Q: The target is bacteriophage CII protein: MFSKKGNSFPVGRDTLTDTEFAQVISSALKVEFGSARNSAKIIMQWTGVSQRTAKNWLSGANSPNGVHLILLARESNAVLKAMMLLAERPEMSLGASLFSLRRLLTETMAALDQVI

The starting antibody Fv, with HC and LC each numbered sequentially, is: VH: QVQLQQSDAELVKPGASVKISCKASGYTFTDYAMHWAKQKPEQGLEWIGYIDLGRDVIKYNEKFKGKATLTADKSSSTAYMQLNSLTSEDSAVYFCKRGRHTHWGQGTTLTVSS VL: DIQMTQSPASLSVSVGETVTITCRASENLLNLVAWYQQKQGKSPQLLVYAAKKLEDGVPSRFSGSGSGTQYSLKINSLQSEDFGSYYCQHSLTSRYTFGGGTRLEIK

In silico complex, binder last:
């Protein structure tokens, strides 16, 4: 009898399933690329994976492993934001949003200076 | 084969406390979190919280902190929800549910008469 | 918290019709949406999870769709056993918010 804790982690704990995780990454990649036809090629350039693997990530048929997830997060703010949201640390992804907000505030201040 | 059997309906007075039980069978109790939800007549479902003995985690919907207390007993495979300081707003059917998506208990009707 | 808005609140239809129930969220749910059916006097039953994945044993006349902040449950060729209430739920965070529900009644 070799059914040991280390060899059979329970499925169905209150954590994401593989199916759910694949959908999250697929959704994040859709935010990143929209309807762009060359998205699989770009993912291949980012990660070094096959075209089939890139298409499977885009469709949600499979999910990336940890190494490939890191490579996607380096290149895609959408993937990074999804990871931080799943980790329940959405504030950790605020850097990109704060950068955009700061730029808008700078433009608004410049416009106000022109009136005064 | 998976079954969640909840305790019987309760009729209680305002200000009292009640403890609703959910006995699990047909699976390894600590492999899944036990969730609780509230349903008032003519209203939708509200998530109350979950207890996950396998991870030693308890999470509450902020609205129910202080109202609900979740506990569980591994040896009897039973989860409990205690509701305190009852008011008529607590009159509802309460469900336990195994894990994220599947297997609901039959519901326990709580009536708080005033 | 993520707000979930479900529409319509109720719908009166005949057997054989096709219905669509919509759930909107205040944030992108990354397809982590479930749909439940609740018949009167019964506990809820899972129909769809991960936005589009049909639970085993659920009839193929049910389908889920959507992405981002908007998701739908479609019921083709409605049967008499399909009347009841329907709820969406997000499972993106540990705060599993439900939509307000849709009551589907016989016309």
């Amino acid at each position: 009898m070799f059914s040991k804790k280390g060899n059979s982690f329970p499925v169905g704990r209150d954590t994401l399933t593989d199916t759910e995780f694949a959908q999250v990454i697929s959704s994040a990649l859709k935010v990143e690329f929209g309807s762009a036809r060359n998205s699989a090629k770009i993912i291949m350039q980012w990660t070094g994976v096959s075209q089939r693997t890139a298409k499977n990530w885009l469709s949600g048929a499979n999910s990336p492993n940890g190494v490939h997830l890191i490579l996607l997060a380096r290149e895609s703010n959408a993937v990074l934001k999804a990871m931080m949201l799943l980790a329940e640390r959405p504030e950790m992804s605020l850097g990109a949003s704060l950068f955009s907000l700061r730029r808008l505030l700078t433009e608004t201040m410049a416009a106000l200076d022109q009136v005064i | 084969q998976v079954q969640l059997q909840q305790s019987d309906a309760e009729l209680v007075k305002p200000g009292a406390s009640v403890k609703i039980s959910c006995k699990a069978s047909g699976y390894t109790f600590t492999d899944y979190a036990m969730h609780w939800a509230k349903q008032k007549p003519e209203q939708g479902l509200e998530w109350i919280g979950y207890i996950d003995l396998g991870r030693d985690v308890i999470k509450y919907n902020e609205k129910f902190k202080g109202k609900a207390t979740l506990t569980a007993d591994k040896s009897s495979s039973t989860a409990y929800m205690q509701l305190n300081s009852l008011t008529s707003e607590d009159s509802a059917v309460y469900f336990c549910k195994r894990g994220r998506h599947t297997h609901w208990g039959q519901g326990t009707t709580l009536t708080v008469s005033s | 918290d993520i707000q979930m808005t479900q529409s319509p609140a109720s719908l009166s239809v005949s057997v054989g019709e096709t219905v669509t129930i919509t759930c909107r969220a205040s944030e992108n749910l990354l397809n982590l949406v479930a749909w439940y059916q609740q018949k009167q006097g019964k506990s809820p039953q899972l129909l769809v999870y991960a936005a589009k994945k049909l639970e085993d044993g659920v009839p193929s006349r049910f389908s889920g769709s959507g992405s981002g902040t908007q998701y739908s449950l479609k019921i083709n060729s409605l049967q008499s056993e399909d009347f009841g209430s329907y709820y969406c739920q997000h499972s993106l965070t540990s705060r599993y918010t439900f939509g307000g529900g849709t009551r589907l009644e016989i016309k």

A: All structures and binding effects here are computed rather than measured, so they may be mistaken.

Q: What does LC L32Y do?

A: Predicted affinity is much lower. LC Leu32, in CDR-L1, nestles against the target's Leu16, Glu20 and Val24, but with tyrosine there is no reliable placement for the antibody. The aromatic ring is probably too bulky for this spot.

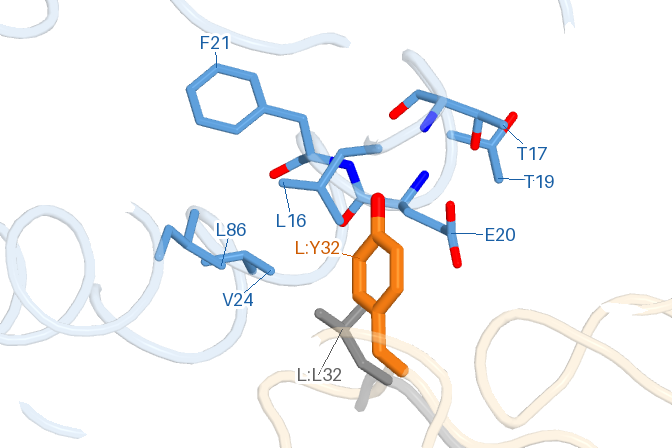
LC L32Y overlaid on the earlier pose near Leu16, Glu20 and Val24, with the old side chain gray, the new one orange and target residues blue. The close-ups each come from a single predicted structure, whose polar contacts are dashed; the text follows the consensus of the predictions, so the two can differ.

Q: How about HC D31Q, in CDR-H1?

A: The swap is predicted to be neutral. HC Asp31 rests on the target's Pro10, whereas glutamine makes a backbone-to-backbone hydrogen bond with the target's Arg13, and HC Arg100 picks up the target's Leu16. That bond needs no particular side chain, so glutamine may offer little of its own.

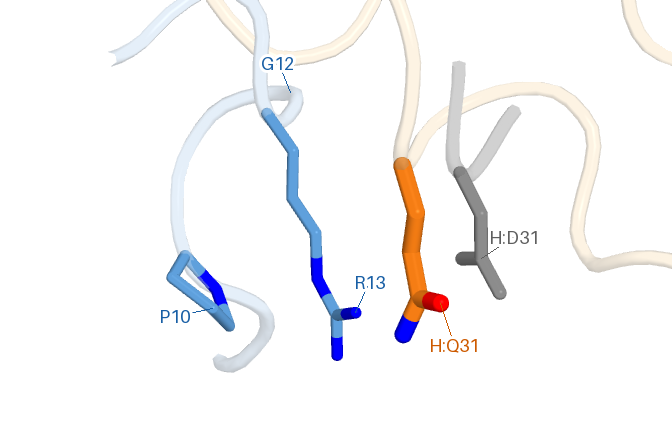
HC D31Q with the target's Pro10, Gly12 and Arg13.

Q: And reversing that charge with HC D31K?

A: Predicted affinity is about the same. Lysine gives up the target's Pro10 and only grazes its Arg13, while HC Tyr32 and HC Tyr50 lose their packing on the target's Val11 and Asp14, respectively. With acidic, neutral and basic residues faring alike, charge seems unimportant here.

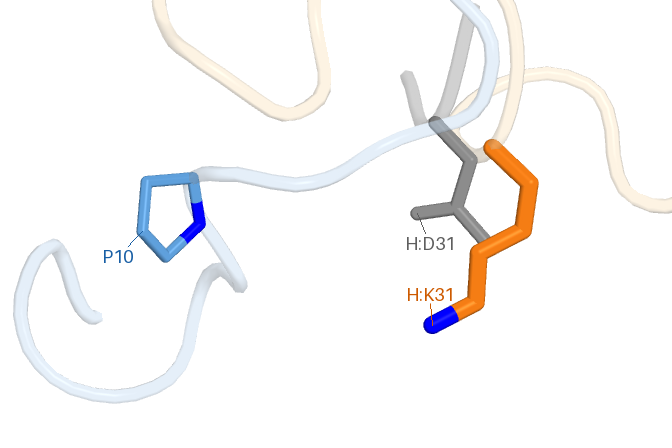
HC D31K beside the target's Pro10.

Q: What happens with HC V57I, in CDR-H2?

A: This is predicted to be neutral. Neither valine nor isoleucine keeps contact with the target, so the extra carbon presumably has nothing to grip. The same HC tyrosine packing on the target's Val11 and Asp14 disappears, at no apparent cost.

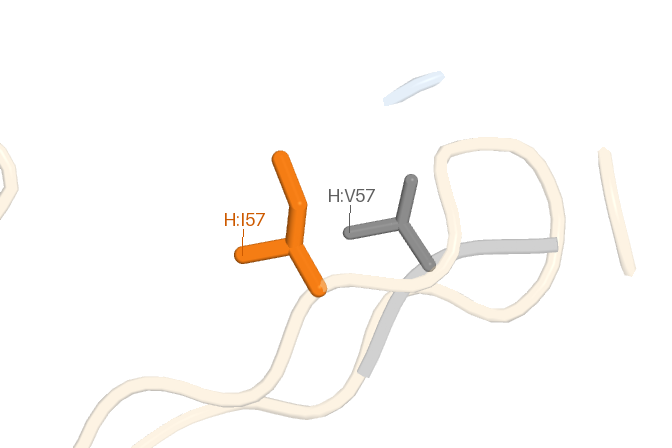
HC V57I, with no target residue close enough to draw.

Q: What about LC N31Q, in CDR-L1?

A: Predicted affinity is far lower. LC Asn31 lies against the target's helical Gln23 and hydrogen-bonds to it; the glutamine variant has no dependable pose. Glutamine keeps the amide but holds it one carbon farther out, which suggests that reach matters as much as chemistry.

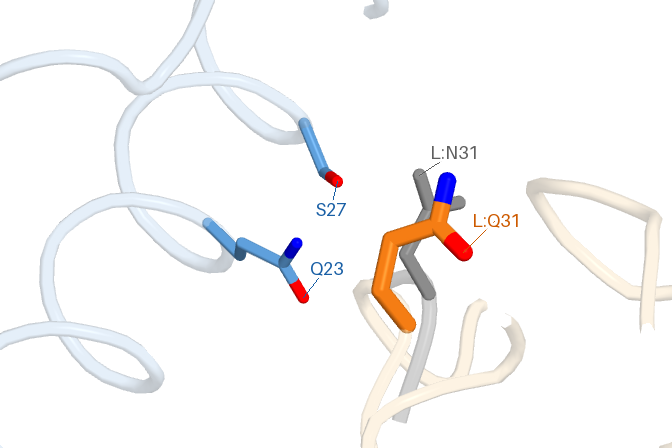
LC N31Q with the target's Gln23 and Ser27.

Q: How does LC S91G fare?

A: It is predicted to be deleterious. LC Ser91, in CDR-L3, only brushes the target's Glu20, yet with glycine the docking becomes uncertain. So faint a contact hardly explains the loss, though glycine might loosen the loop.

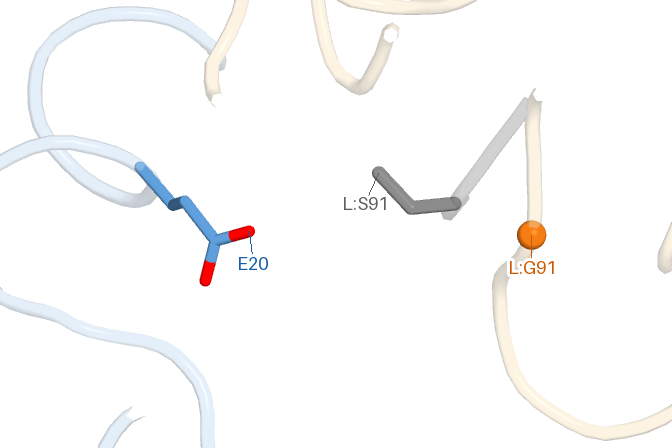
LC S91G near the target's Glu20.

Q: And HC Y32R, in CDR-H1?

A: Predicted affinity is lower. HC Tyr32 lies along the target's loop at Val11 and Gly12 and hydrogen-bonds to the Val11 backbone. Arginine yields no trustworthy pose, perhaps because a flexible, charged chain cannot stand in for a flat ring.

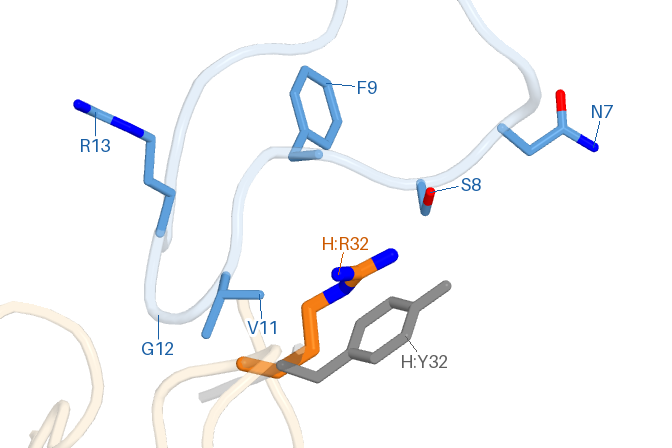
HC Y32R beside the target's Val11, Gly12 and Arg13.

Q: What is the effect of HC R100L, in CDR-H3?

A: The swap is predicted to be strongly deleterious. HC Arg100 runs past the target's Asp14 and Thr15, packing on them, and forms a salt bridge with its Glu20. With leucine, the complex cannot be modelled with confidence. This acidic patch likely needs the long, positive side chain.

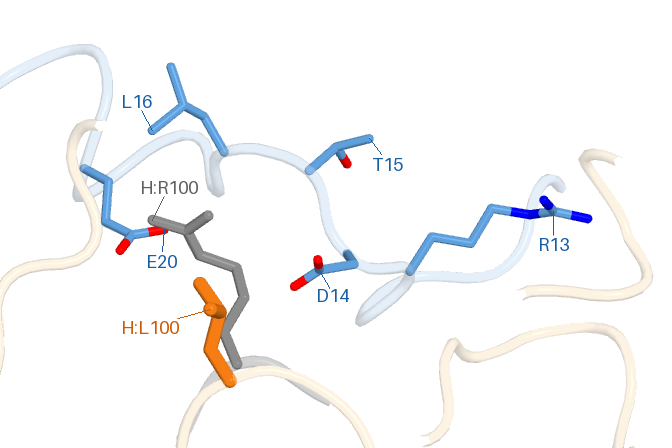
HC R100L overlaid on the earlier pose, with the target's Asp14, Thr15 and Glu20.

Q: What about LC Y96W, in CDR-L3?

A: Predicted affinity is higher, and this variant replaces the starting design as the running best. LC Tyr96 hydrogen-bonds to the target's Asp14, while tryptophan has no lasting target contact. HC Tyr32 and HC Tyr50 also lose their packing on the target's Val11 and Asp14. The contacts don't explain the gain; the larger ring might steady the junction between HC and LC.

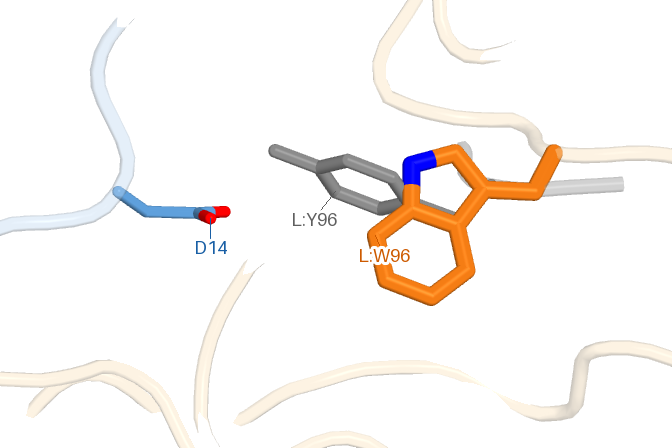
LC Y96W near the target's Asp14.

Q: With LC Trp96 in place, what does HC H35F do?

A: It is predicted to be deleterious. HC His35, in CDR-H1, hydrogen-bonds to the target's Asp14, which phenylalanine scarcely reaches. A backbone hydrogen bond that the running best has between HC Asp31 and the target's Arg13 also goes. A ring without polar atoms probably leaves the carboxylate short of a partner.

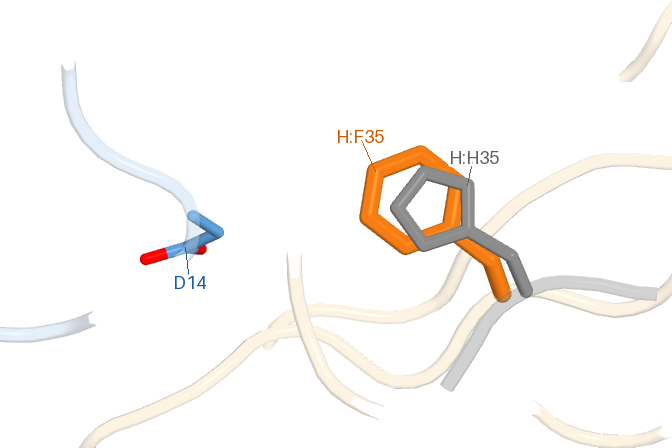
HC H35F with the target's Asp14.

Q: And LC L30G, in CDR-L1?

A: Predicted affinity is much lower. LC Leu30 covers the target's Val24, Ser27 and Ala82, a largely nonpolar helical surface. Glycine has no side chain to bury there, which plausibly explains why no convincing pose emerges.

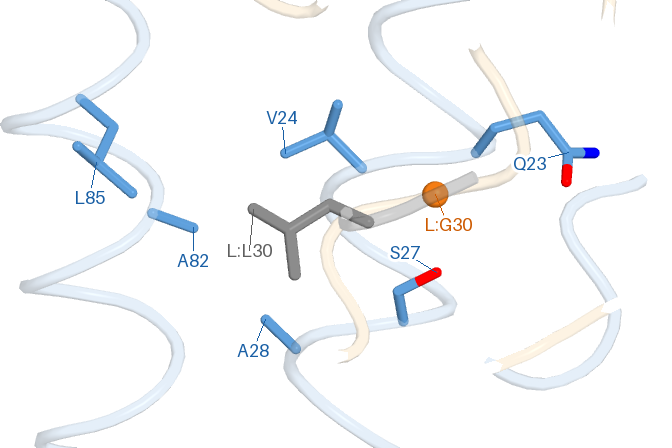
LC L30G facing the target's Val24, Ser27 and Ala82.

Q: How does HC H101F, in CDR-H3, compare?

A: Its predicted affinity is lower. HC His101 both packs on and hydrogen-bonds to the target's Glu20; phenylalanine keeps only the packing. The antibody shifts, HC Tyr32 moves from the target's Gly12 to Asp14, and HC Asp31 and HC Ala33 let go of the target's Arg13 and Asp14, respectively. The polar bond seems to help hold the pose.

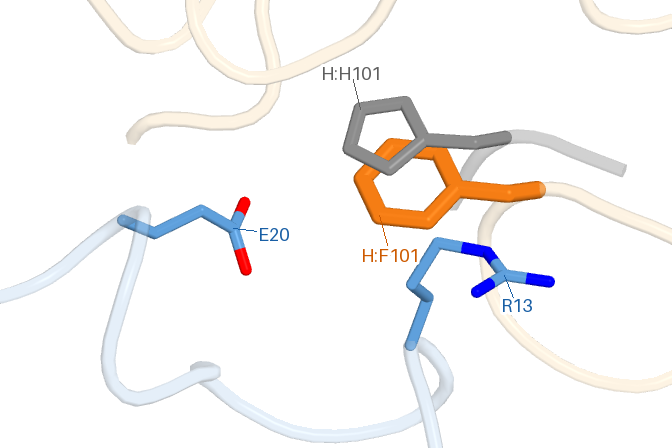
HC H101F with the target's Arg13 and Glu20.

Q: What happens with LC S94D, in CDR-L3?

A: This swap is predicted to be deleterious. LC Ser94 lightly touches the target's Glu88, so aspartate brings two negative charges together, and they probably repel. HC His35 also loses its hydrogen bond to the target's Asp14, and HC Asp31 its bond to Arg13. New packing by HC Tyr32 and HC His101 on that loop apparently fails to compensate.

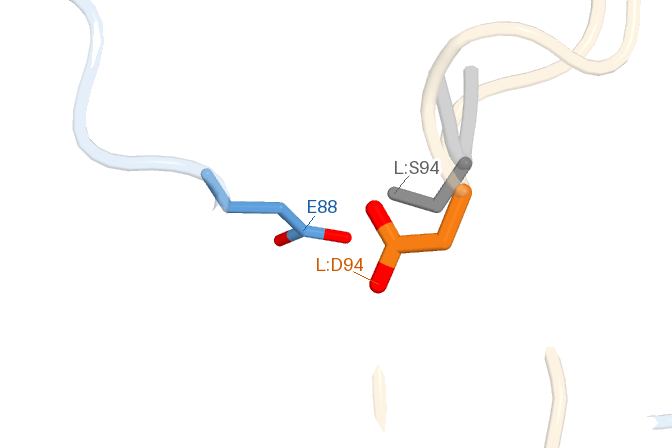
LC S94D beside the target's Glu88.

Q: What about LC L30Y?

A: It is predicted to be beneficial, and joins LC Y96W in the running best. Tyrosine keeps leucine's contacts with the target's Val24, Ser27 and Ala82 and extends to Ala28 and Leu85, although LC Asn31 loses a hydrogen bond to the target's Ser27. Together with the glycine result, this suggests that covering more of the patch pays.

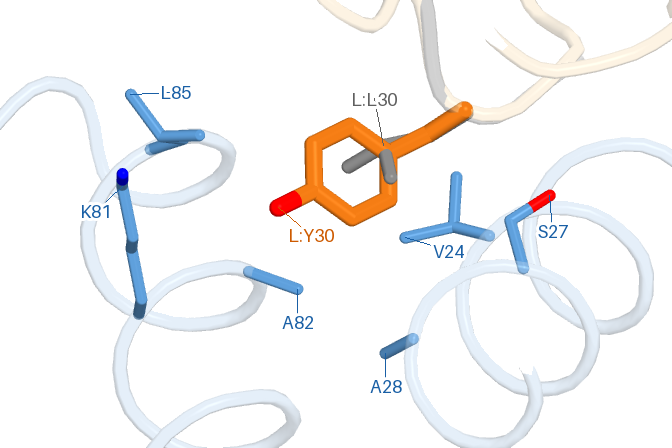
LC L30Y with the target's Val24, Ser27, Ala28, Ala82 and Leu85.

Q: And LC E55A, in CDR-L2?

A: Predicted affinity is essentially unchanged, so LC Glu55 stays. Neither side chain has a persistent target contact, which may be why the charge is dispensable. Elsewhere, HC Arg55 stops packing on the target's Arg13.

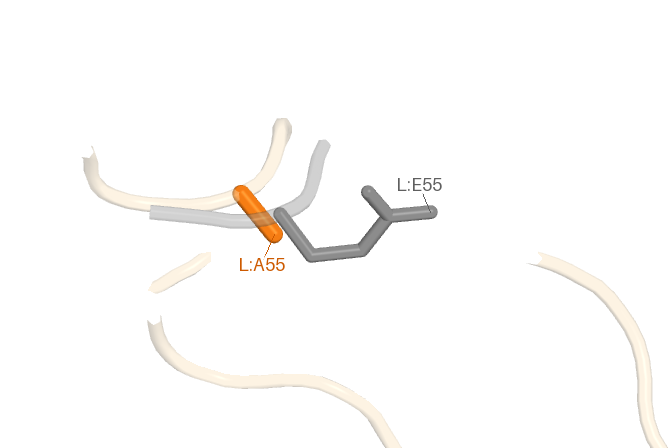
LC E55A, with no target residue within drawing range.

Q: What does LC L32V do?

A: Predicted affinity is higher, and the swap is carried forward. In the running best, LC Leu32 touches the target's Glu20 and Val24; valine touches Leu16 and Glu20. HC Arg100 gains packing on the target's Leu16, and LC Thr93 on its Leu85. A smaller side chain may let neighboring loops settle closer, consistent with tyrosine's poor showing here.

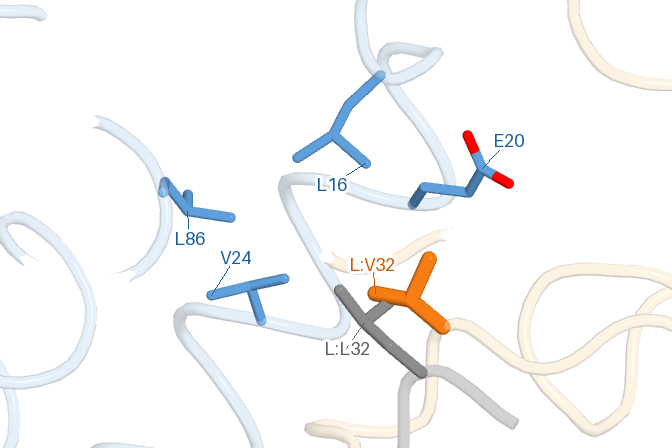
LC L32V with the target's Leu16, Glu20, Val24 and Leu86.

Q: Which design is best overall?

A: The one combining LC Y96W, L30Y and L32V. Its predicted affinity is much higher than the starting design's, though its modelled interface is only moderately certain. Its sequence is: VH: QVQLQQSDAELVKPGASVKISCKASGYTFTDYAMHWAKQKPEQGLEWIGYIDLGRDVIKYNEKFKGKATLTADKSSSTAYMQLNSLTSEDSAVYFCKRGRHTHWGQGTTLTVSS VL: DIQMTQSPASLSVSVGETVTITCRASENLYNVVAWYQQKQGKSPQLLVYAAKKLEDGVPSRFSGSGSGTQYSLKINSLQSEDFGSYYCQHSLTSRWTFGGGTRLEIK

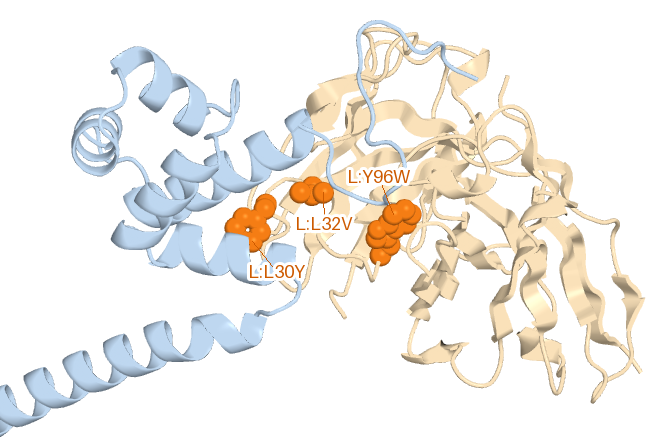
The whole final complex, with the target pale blue, the binder pale orange and the changed side chains as orange spheres.

Q: What does this target want from a binder?

A: On the target's helical surface, the predictions favor a large aromatic at LC 30, reaching from Val24 to Leu85, a short amide at LC 31 for Gln23, and a compact nonpolar residue at LC 32 by Leu16 and Glu20. At the target's acidic Asp14 and Glu20, they favor polar partners: arginine at HC 100 and histidine at HC 35 and HC 101. They also prefer tyrosine at HC 32, along the target's Val11, and, for unclear reasons, tryptophan at LC 96.

They disfavor bulk at LC 32, extra length at LC 31, glycine at LC 30 or LC 91, arginine at HC 32, nonpolar replacements facing the target's acids, and negative charge at LC 94, where serine hydrogen-bonds to the target's Glu88 in the final model. HC 31, HC 57 and LC 55 appear tolerant of the swaps tried.